# Mutational analysis of a minibinder against a DUF3806 domain

The target was a DUF3806 domain-containing protein from Acidobacteriaceae.

Target sequence: MSAKDRLQQQQFGSLDEMMGAFAQEAVRQAAESHGMMLDFSPESVARLDTVLAAEKPGTGSDLEWATRLWGGYFGEVFRHNHPGNWVMAVYPGSDLSMPVIEVSGSQLYPLLKVQRRLTMGPAEDLASFYAKVSAALQARAKAN

Starting binder sequence: MPRYNPDRNFPGSGESLARALQGWALARASDDDLGLRPPDAKPVVRPDGFREEFLAFARSYDPSVSEEDIRAFFEEYPVYRRAWEASA

Backbone model:
């Protein structure tokens, strides 16, 4: 049974556990399939961009899987380097419920950003997004 | 003891056409909306190419999608209507 099948059928005791499990599988797949070390450092985000350039999941279930996998990793980079927790949120004006990271009274959407990177190409790079958001988080921490 | 699992806690699992369209549309929100979004901020979905790409996605997801289905979607979820209208 593949890791994809295992994770997709698994029950988790918390959202942090679920997102962490997808992030660890992302680490394993990056090493095995792409020869890339993902260590949750800010510098690993550029390596993640390289991984995503090679993925090409199309639409449907393969895109959903890639979004969960690499989006989980991307969100965990934020959680490893800044205070924040996974919560379920409904985007305003929508019925769409998804895991987001809540930090300092604001929400960030790593799954949607990863999906955009996967579907719209390298102009939507994760590294620039991470740098901008990380700088804003650091500025908020100093002002408090 | 609540349980979390991919079918319940990710968009796209057991998706209707409407939920798939919302997921696609929200992925096109601005970077400001995806990073450190205040809870009460209004979404800003980018209009460039929206209509053509929305229709392509909808048809790839469900080849039987009709004009009436599209119209009903924007009536039910007006948050996306501005991008549709501005892309015309």
């Amino acid at each position: 049974m593949s890791a994809k099948d295992r994770l997709q059928q698994q029950q988790f005791g918390s959202l942090d556990e679920m997102m962490g499990a997808f992030a660890q599988e992302a680490v394993r797949q990056a090493a095995e399939s792409h020869g890339m070390m993902l260590d949750f450092s800010p510098e690993s985000v550029a390596r993640l961009d390289t991984v995503l350039a090679a993925e090409k999941p199309g639409t449907g279930s393969d895109l959903e899987w890639a979004t969960r996998l690499w989006g989980g990793y991307f969100g965990e980079v934020f959680r490893h380097n800044h205070p924040g927790n996974w919560v379920m949120a409904v985007y305003p004006g929508s019925d769409l419920s998804m895991p987001v990271i809540e930090v300092s009274g604001s929400q960030l959407y790593p799954l949607l950003k990863v999906q955009r990177r996967l579907t719209m190409g390298p102009a939507e790079d994760l590294a620039s997004f991470y740098a901008k958001v990380s700088a804003a988080l650091q500025a908020r921490a100093k002002a408090n | 003891m609540p349980r979390y699992n991919p079918d319940r806690n990710f968009p796209g699992s057991g998706e209707s056409l409407a939920r798939a369209l919302q997921g696609w549309a929200l992925a096109r929100a601005s970077d400001d909306d995806l990073g450190l979004r205040p809870p009460d901020a209004k979404p800003v979905v980018r209009p460039d190419g929206f209509r053509e790409e929305f229709l392509a996605f909808a048809r790839s997801y469900d080849p039987s999608v009709s004009e009436e289905d599209i119209r009903a979607f924007f009536e039910e979820y007006p948050v996306y209507r501005r991008a549709w209208e501005a892309s015309a």

Every structure and binding outcome described here was predicted by computation rather than measured.

## The N-terminal and central loops

The first candidate carried F10W+Y80Q. Binder F10 lay against target M18, M19, F22, R68, P99 and L111, whereas Y80 only grazed target S94. The pair was predicted to disfavor binding relative to the parent, the best design so far. W10 reached target E64 but lost F22, suggesting that the larger indole fitted this mostly nonpolar site less well, although Y80Q may have contributed.

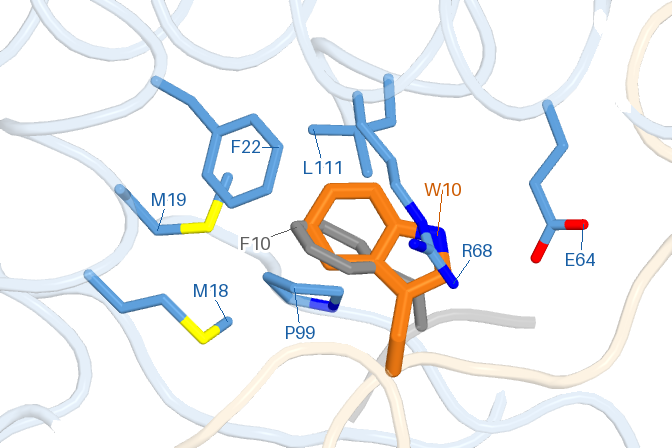
F10W among target M18, M19, F22, R68 and L111, with the old side chain gray, the new one orange and target residues blue. Each close-up shows one of several predicted models, with close polar atoms joined by dashes; the discussion ignores those that don't recur across predictions.

In P2V+A29L+D31Y, the binder's P2 had been peripheral, the A29 backbone had hydrogen-bonded to target R116, and D31 had formed salt bridges with target K113 and R116. The variant was predicted to engage the target less strongly than the parent. L29 made no stable contact, while Y31 met target Y91 and bonded to R116 through its backbone. Disturbed interactions around R116 were a possible cause.

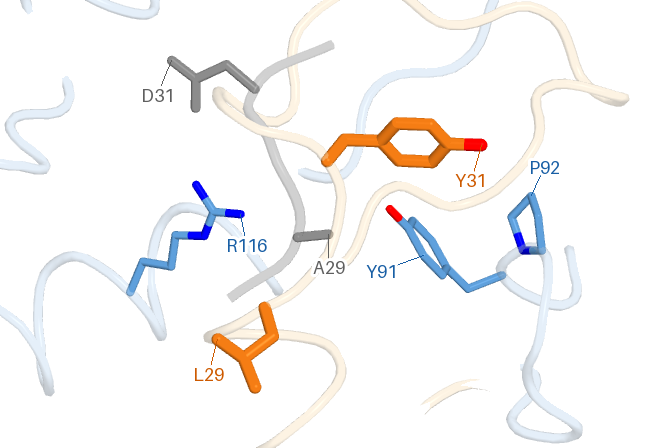
D31Y and A29L near target Y91, P92 and R116, with the old binder superposed on the new pose.

L36I+P39G+V79A altered binder L36, which rested on target S106, V133, A136, L137 and R140, along with P39 and V79, which touched target G105 and G93, respectively. The binder was now expected to bind less readily. It could not be placed with confidence, leaving the cause uncertain.

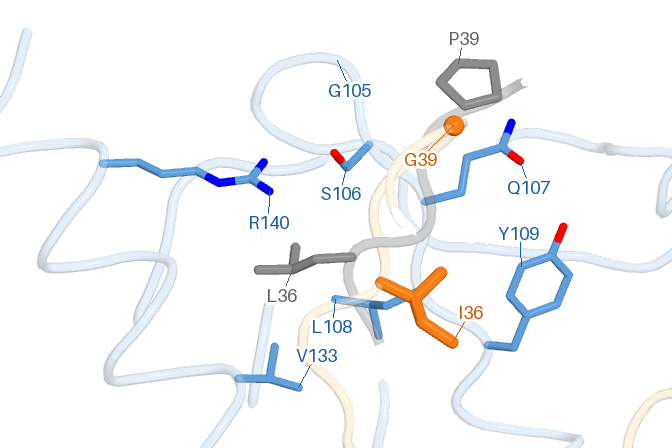
L36I and P39G near target G105, S106, V133 and R140, with the variant superposed on the earlier pose.

Next came P11V+A29Y+G35L. Binder P11 contacted target L96 and M98, A29 bonded to target R116, and G35 skirted target Q107, L108, F129 and V133. These mutations were predicted to strongly disfavor binding, and no reliable arrangement emerged. Replacing proline and glycine may have distorted the loops.

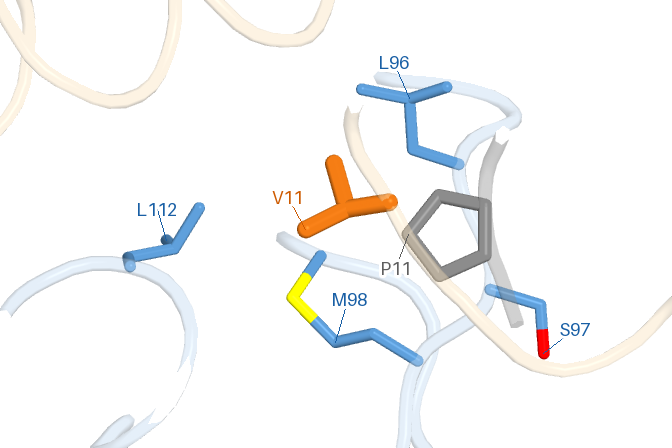
P11V beside target L96, S97, M98 and L112.

F10I+R37Y changed the binder's buried phenylalanine and R37, which lay against target Y91, P92 and Y109. This variant's modelled engagement was weaker than the parent's. Y37 lost target P92, and I10, like tryptophan earlier, lost target F22. A new salt bridge from binder D7 to target R68 apparently did not compensate. Phenylalanine seemed the best fit of the three, though neither replacement was tested alone.

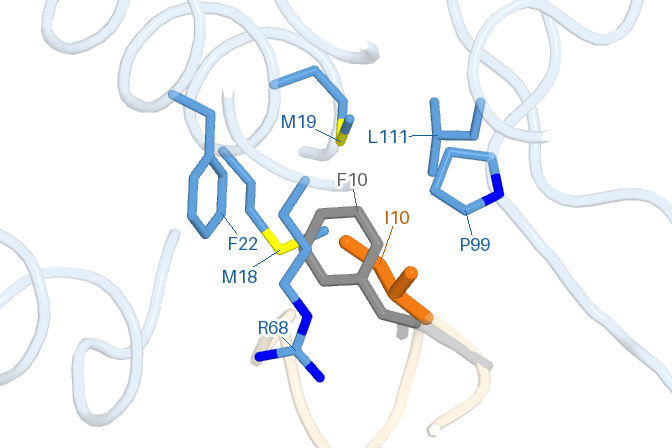
F10I among target M18, M19, F22, R68 and L111.

## The first helix and its flanking loops

Y4H+G12K+Q22R involved binder Y4, which covered target G13, S14 and L15; G12, which skimmed target E64 and R68; and Q22, which bonded to the backbone of target D95. With these mutations, the binder was predicted to bind less readily. H4 kept its backbone bond to target F12 but lost G13, K12 hardly reached E64, and R22 formed a salt bridge with D95. The added charge pair may not have offset the smaller ring and lost glycine flexibility.

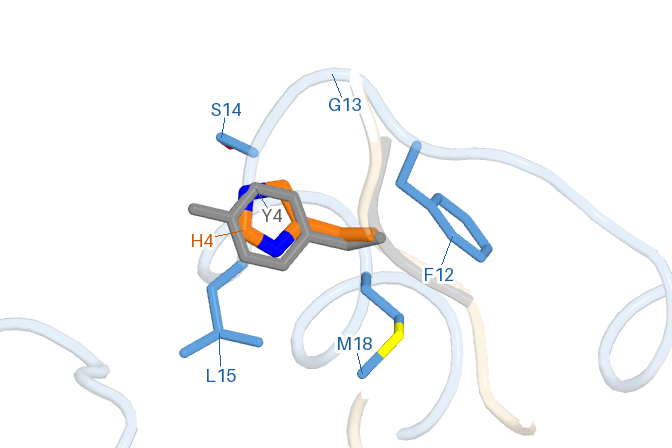
Y4H alongside target F12, G13, S14 and L15.

A29I+D32T+R46Y replaced binder A29, bonded to target R116, and D32 and R46, paired with target K132 and E124, respectively. The combination was computed to disfavor binding. T32 hydrogen-bonded to target Y91, but I29 and Y46 found no lasting partners, and binder D31 lost its salt bridges. Losing this polar network with little in return probably mattered.

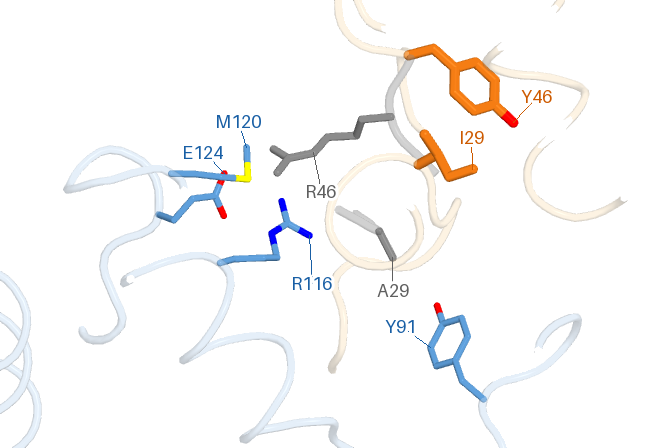
R46Y and A29I near target Y91, R116, M120 and E124.

L26I+L36M exchanged binder L26, seated on target Y91, L96 and L112, and L36, whose backbone bonded to target Q107. The variant was predicted to engage the target less strongly than the parent. I26 kept its partners, while M36 retained target V133, A136, L137 and R140 but lost S106 and the Q107 bond. Either side chain may have fitted less snugly; the contacts did not settle which.

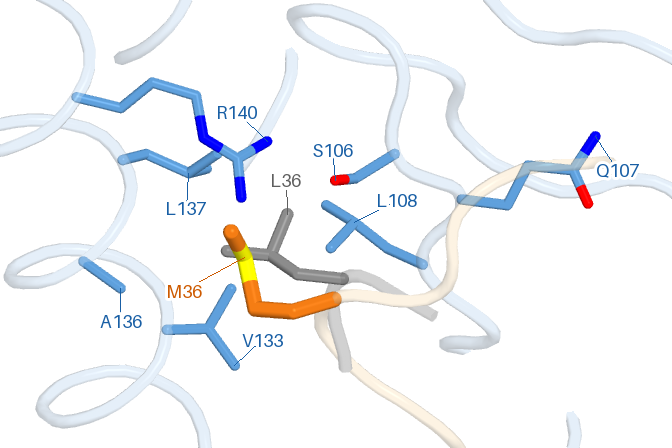
L36M among target S106, Q107, V133, L137 and R140.

In D33P+P43S, binder D33 had only brushed target Y91 and Y109, whereas P43 had rested on Y91. The resulting binder was expected to bind much less readily, and its position on the target was uncertain. Adding a proline at one site and removing one at another may have reshaped the loop.

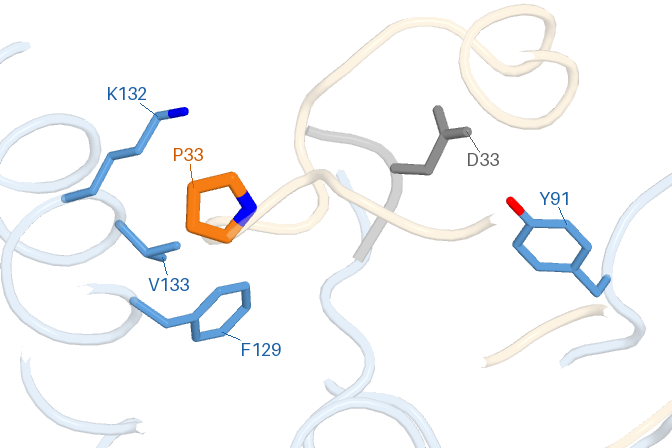
D33P near target Y91, F129, K132 and V133, with the variant superposed on the earlier pose.

E15M+R28Q changed binder E15, which had no consistent partner, and R28, which lay against target M120. The mutations were predicted to disfavor binding. M15 scarcely reached target E64, and Q28 largely withdrew from M120. Arginine's long aliphatic stem may have covered that methionine better.

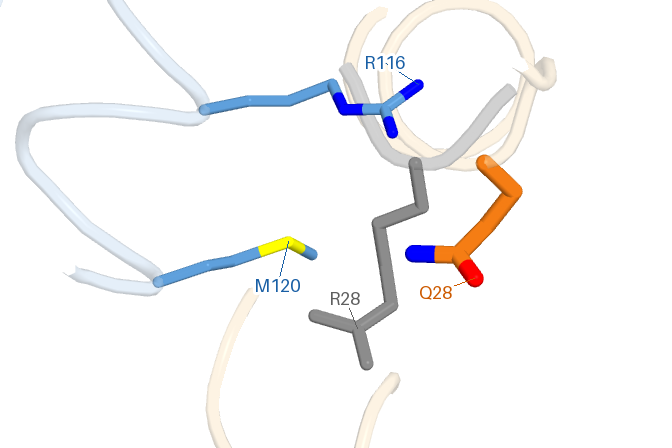
R28Q beside target R116 and M120.

## The interface periphery and the basic patch

P6A+Y80F trimmed binder P6, which touched target Q8 and F22, and Y80, at the edge of target S94. The variant was predicted to engage the target more strongly than the parent and took its place. A6 retained only Q8, and F80 remained marginal, so the contacts did not explain the gain.

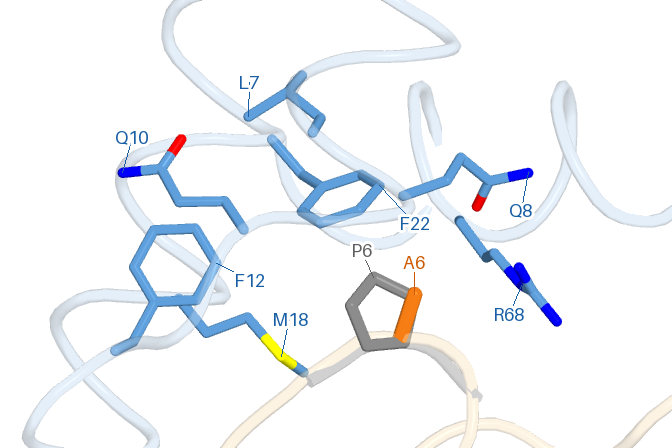
P6A near target Q8, F12, M18 and F22.

G23V+D31P was made on this new parent. Binder G23 barely reached target L96 and Q115, while D31 paired with target K113 and R116 but lay near the like-charged E124. The binder was now predicted to bind more readily, and both mutations were kept. V23 contacted L96, P31 leaned on R116, and bonds appeared from binder G14 to target E64 and binder R19 to target D95. Added nonpolar packing and relief of repulsion may have outweighed the lost salt bridges. Because the earlier candidate containing Y31 had fared worse, removing aspartate was no guarantee of improvement.

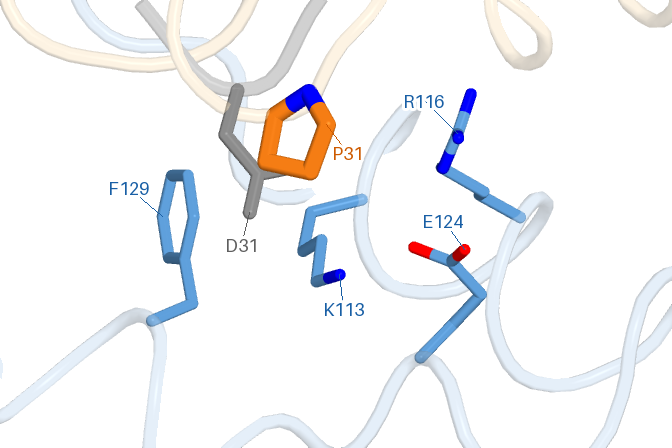
D31P near target K113, R116, E124 and F129.

A6P+F80Y restored the starting residues where binder A6 touched target Q8 and F80 had no regular contact. The reversion had a roughly neutral influence on predicted binding, and the parent was retained. P6 regained target F22, while Y80 stayed clear of the target. The earlier benefit of alanine and phenylalanine therefore seemed to depend on context.

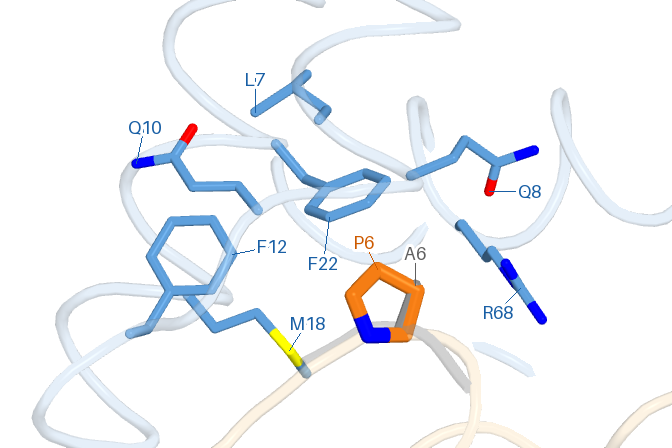
A6P near target Q8, F12, M18 and F22.

## The central loop and the approach to the first helix

In S30E+P31V+L36E, binder S30 had lacked a stable partner, P31 had touched target R116, and L36 had lain against target S106, V133, L137 and R140. The variant was computed to engage the target more strongly than the parent and succeeded it. E36 formed a salt bridge with R140, V31 met target Y91, and E30 stayed marginal. Binder L34 left target Y109 and L112 and contacted V133 and L137. The loop apparently shifted, letting leucine cover the nonpolar patch while glutamate supplied a charge that isoleucine and methionine could not. The Q107 backbone bond proved dispensable here.

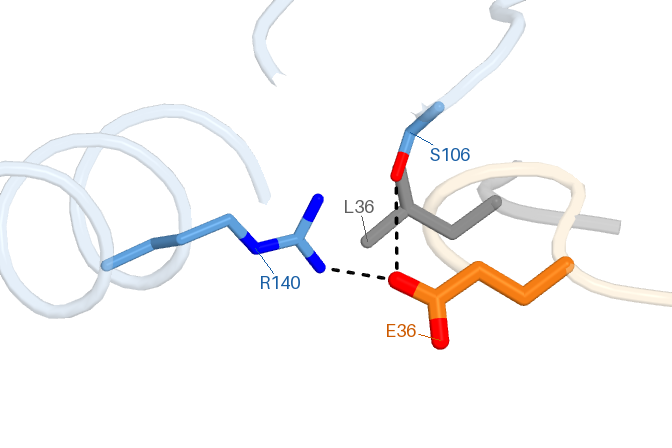
L36E near target S106 and R140, with the old binder superposed on the new pose.

G12L+G14R+L34R replaced binder G12, at the fringe of target E64 and R68; G14, whose backbone bonded to E64; and L34, on target V133 and L137. With these mutations, the binder was predicted to bind far less readily. L12 stayed marginal, R14 lost the bond, and R34 touched only target A136. Arginine probably suited the nonpolar patch poorly, and losing both glycines may have strained the loop.

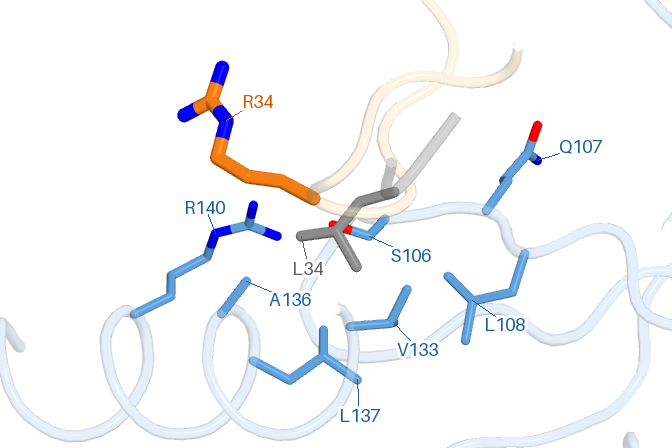
L34R near target V133, A136, L137 and R140.

G14N+E53D changed binder G14, bonded to target E64, and E53, a helical residue without steady target contact. The pair was predicted to strongly disfavor binding. N14 kept the bond and added target S61, while D53 remained uninvolved, although binder L34 lost target V133 and binder R37 lost target P92. These changes hardly explained so large a decline. Position 14 may have needed glycine's backbone freedom, or aspartate may have weakened the helix.

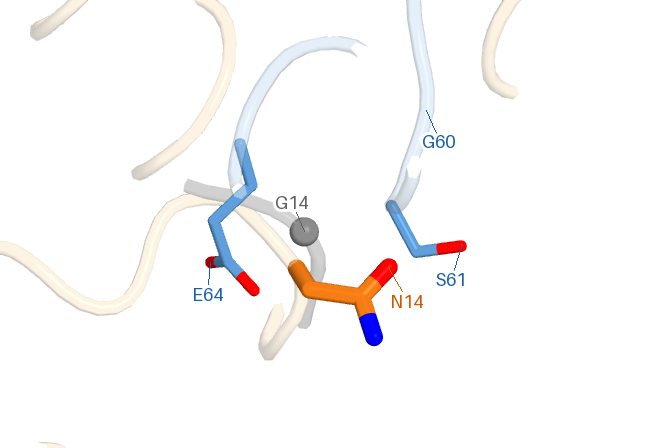
G14N beside target G60, S61 and E64.

## What the target asked of a binder

The best design carried P6A+G23V+S30E+D31V+L36E+Y80F. Its predicted binding was far better than that of the starting design, and its interface was modelled with confidence.

Final binder sequence: MPRYNADRNFPGSGESLARALQVWALARAEVDDLGERPPDAKPVVRPDGFREEFLAFARSYDPSVSEEDIRAFFEEYPVFRRAWEASA

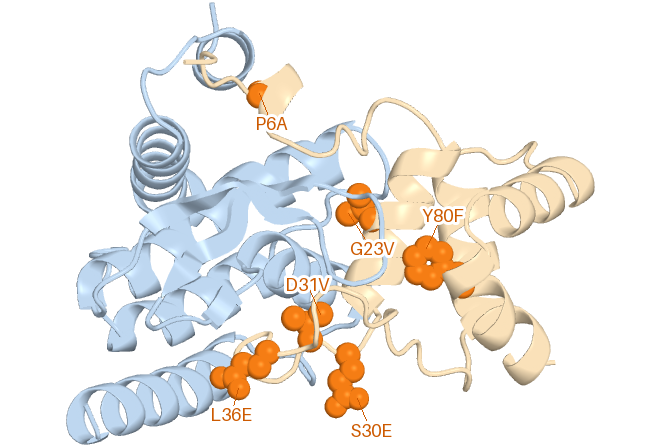
The final complex, with the target pale blue, the binder pale orange and side chains differing from the start as orange spheres.

Because mutations were always combined, individual preferences remained inferences. The predictions favored binder F10 in the site around target M18, M19, F22 and L111, with Y4 along target F12 to L15. In the first helix, they favored nonpolar V23 and L26 over target L96 and long-chained R28 against target M120, followed by a small A29 whose backbone bonded to target R116. The central loop fared best with compact V31 at target Y91, hydrophobic L34 on target V133 and L137, and acidic E36 opposite target R140.

The predictions argued against resizing binder F10, enlarging A29, placing charge at position 34, or replacing G12 and G14. Disturbing the loop prolines at 11, 39 and 43, or adding one at 33, accompanied a loss of reliable placement. Salt bridges alone were a poor guide to predicted binding, and seemed most useful when nonpolar packing and loop geometry supported them.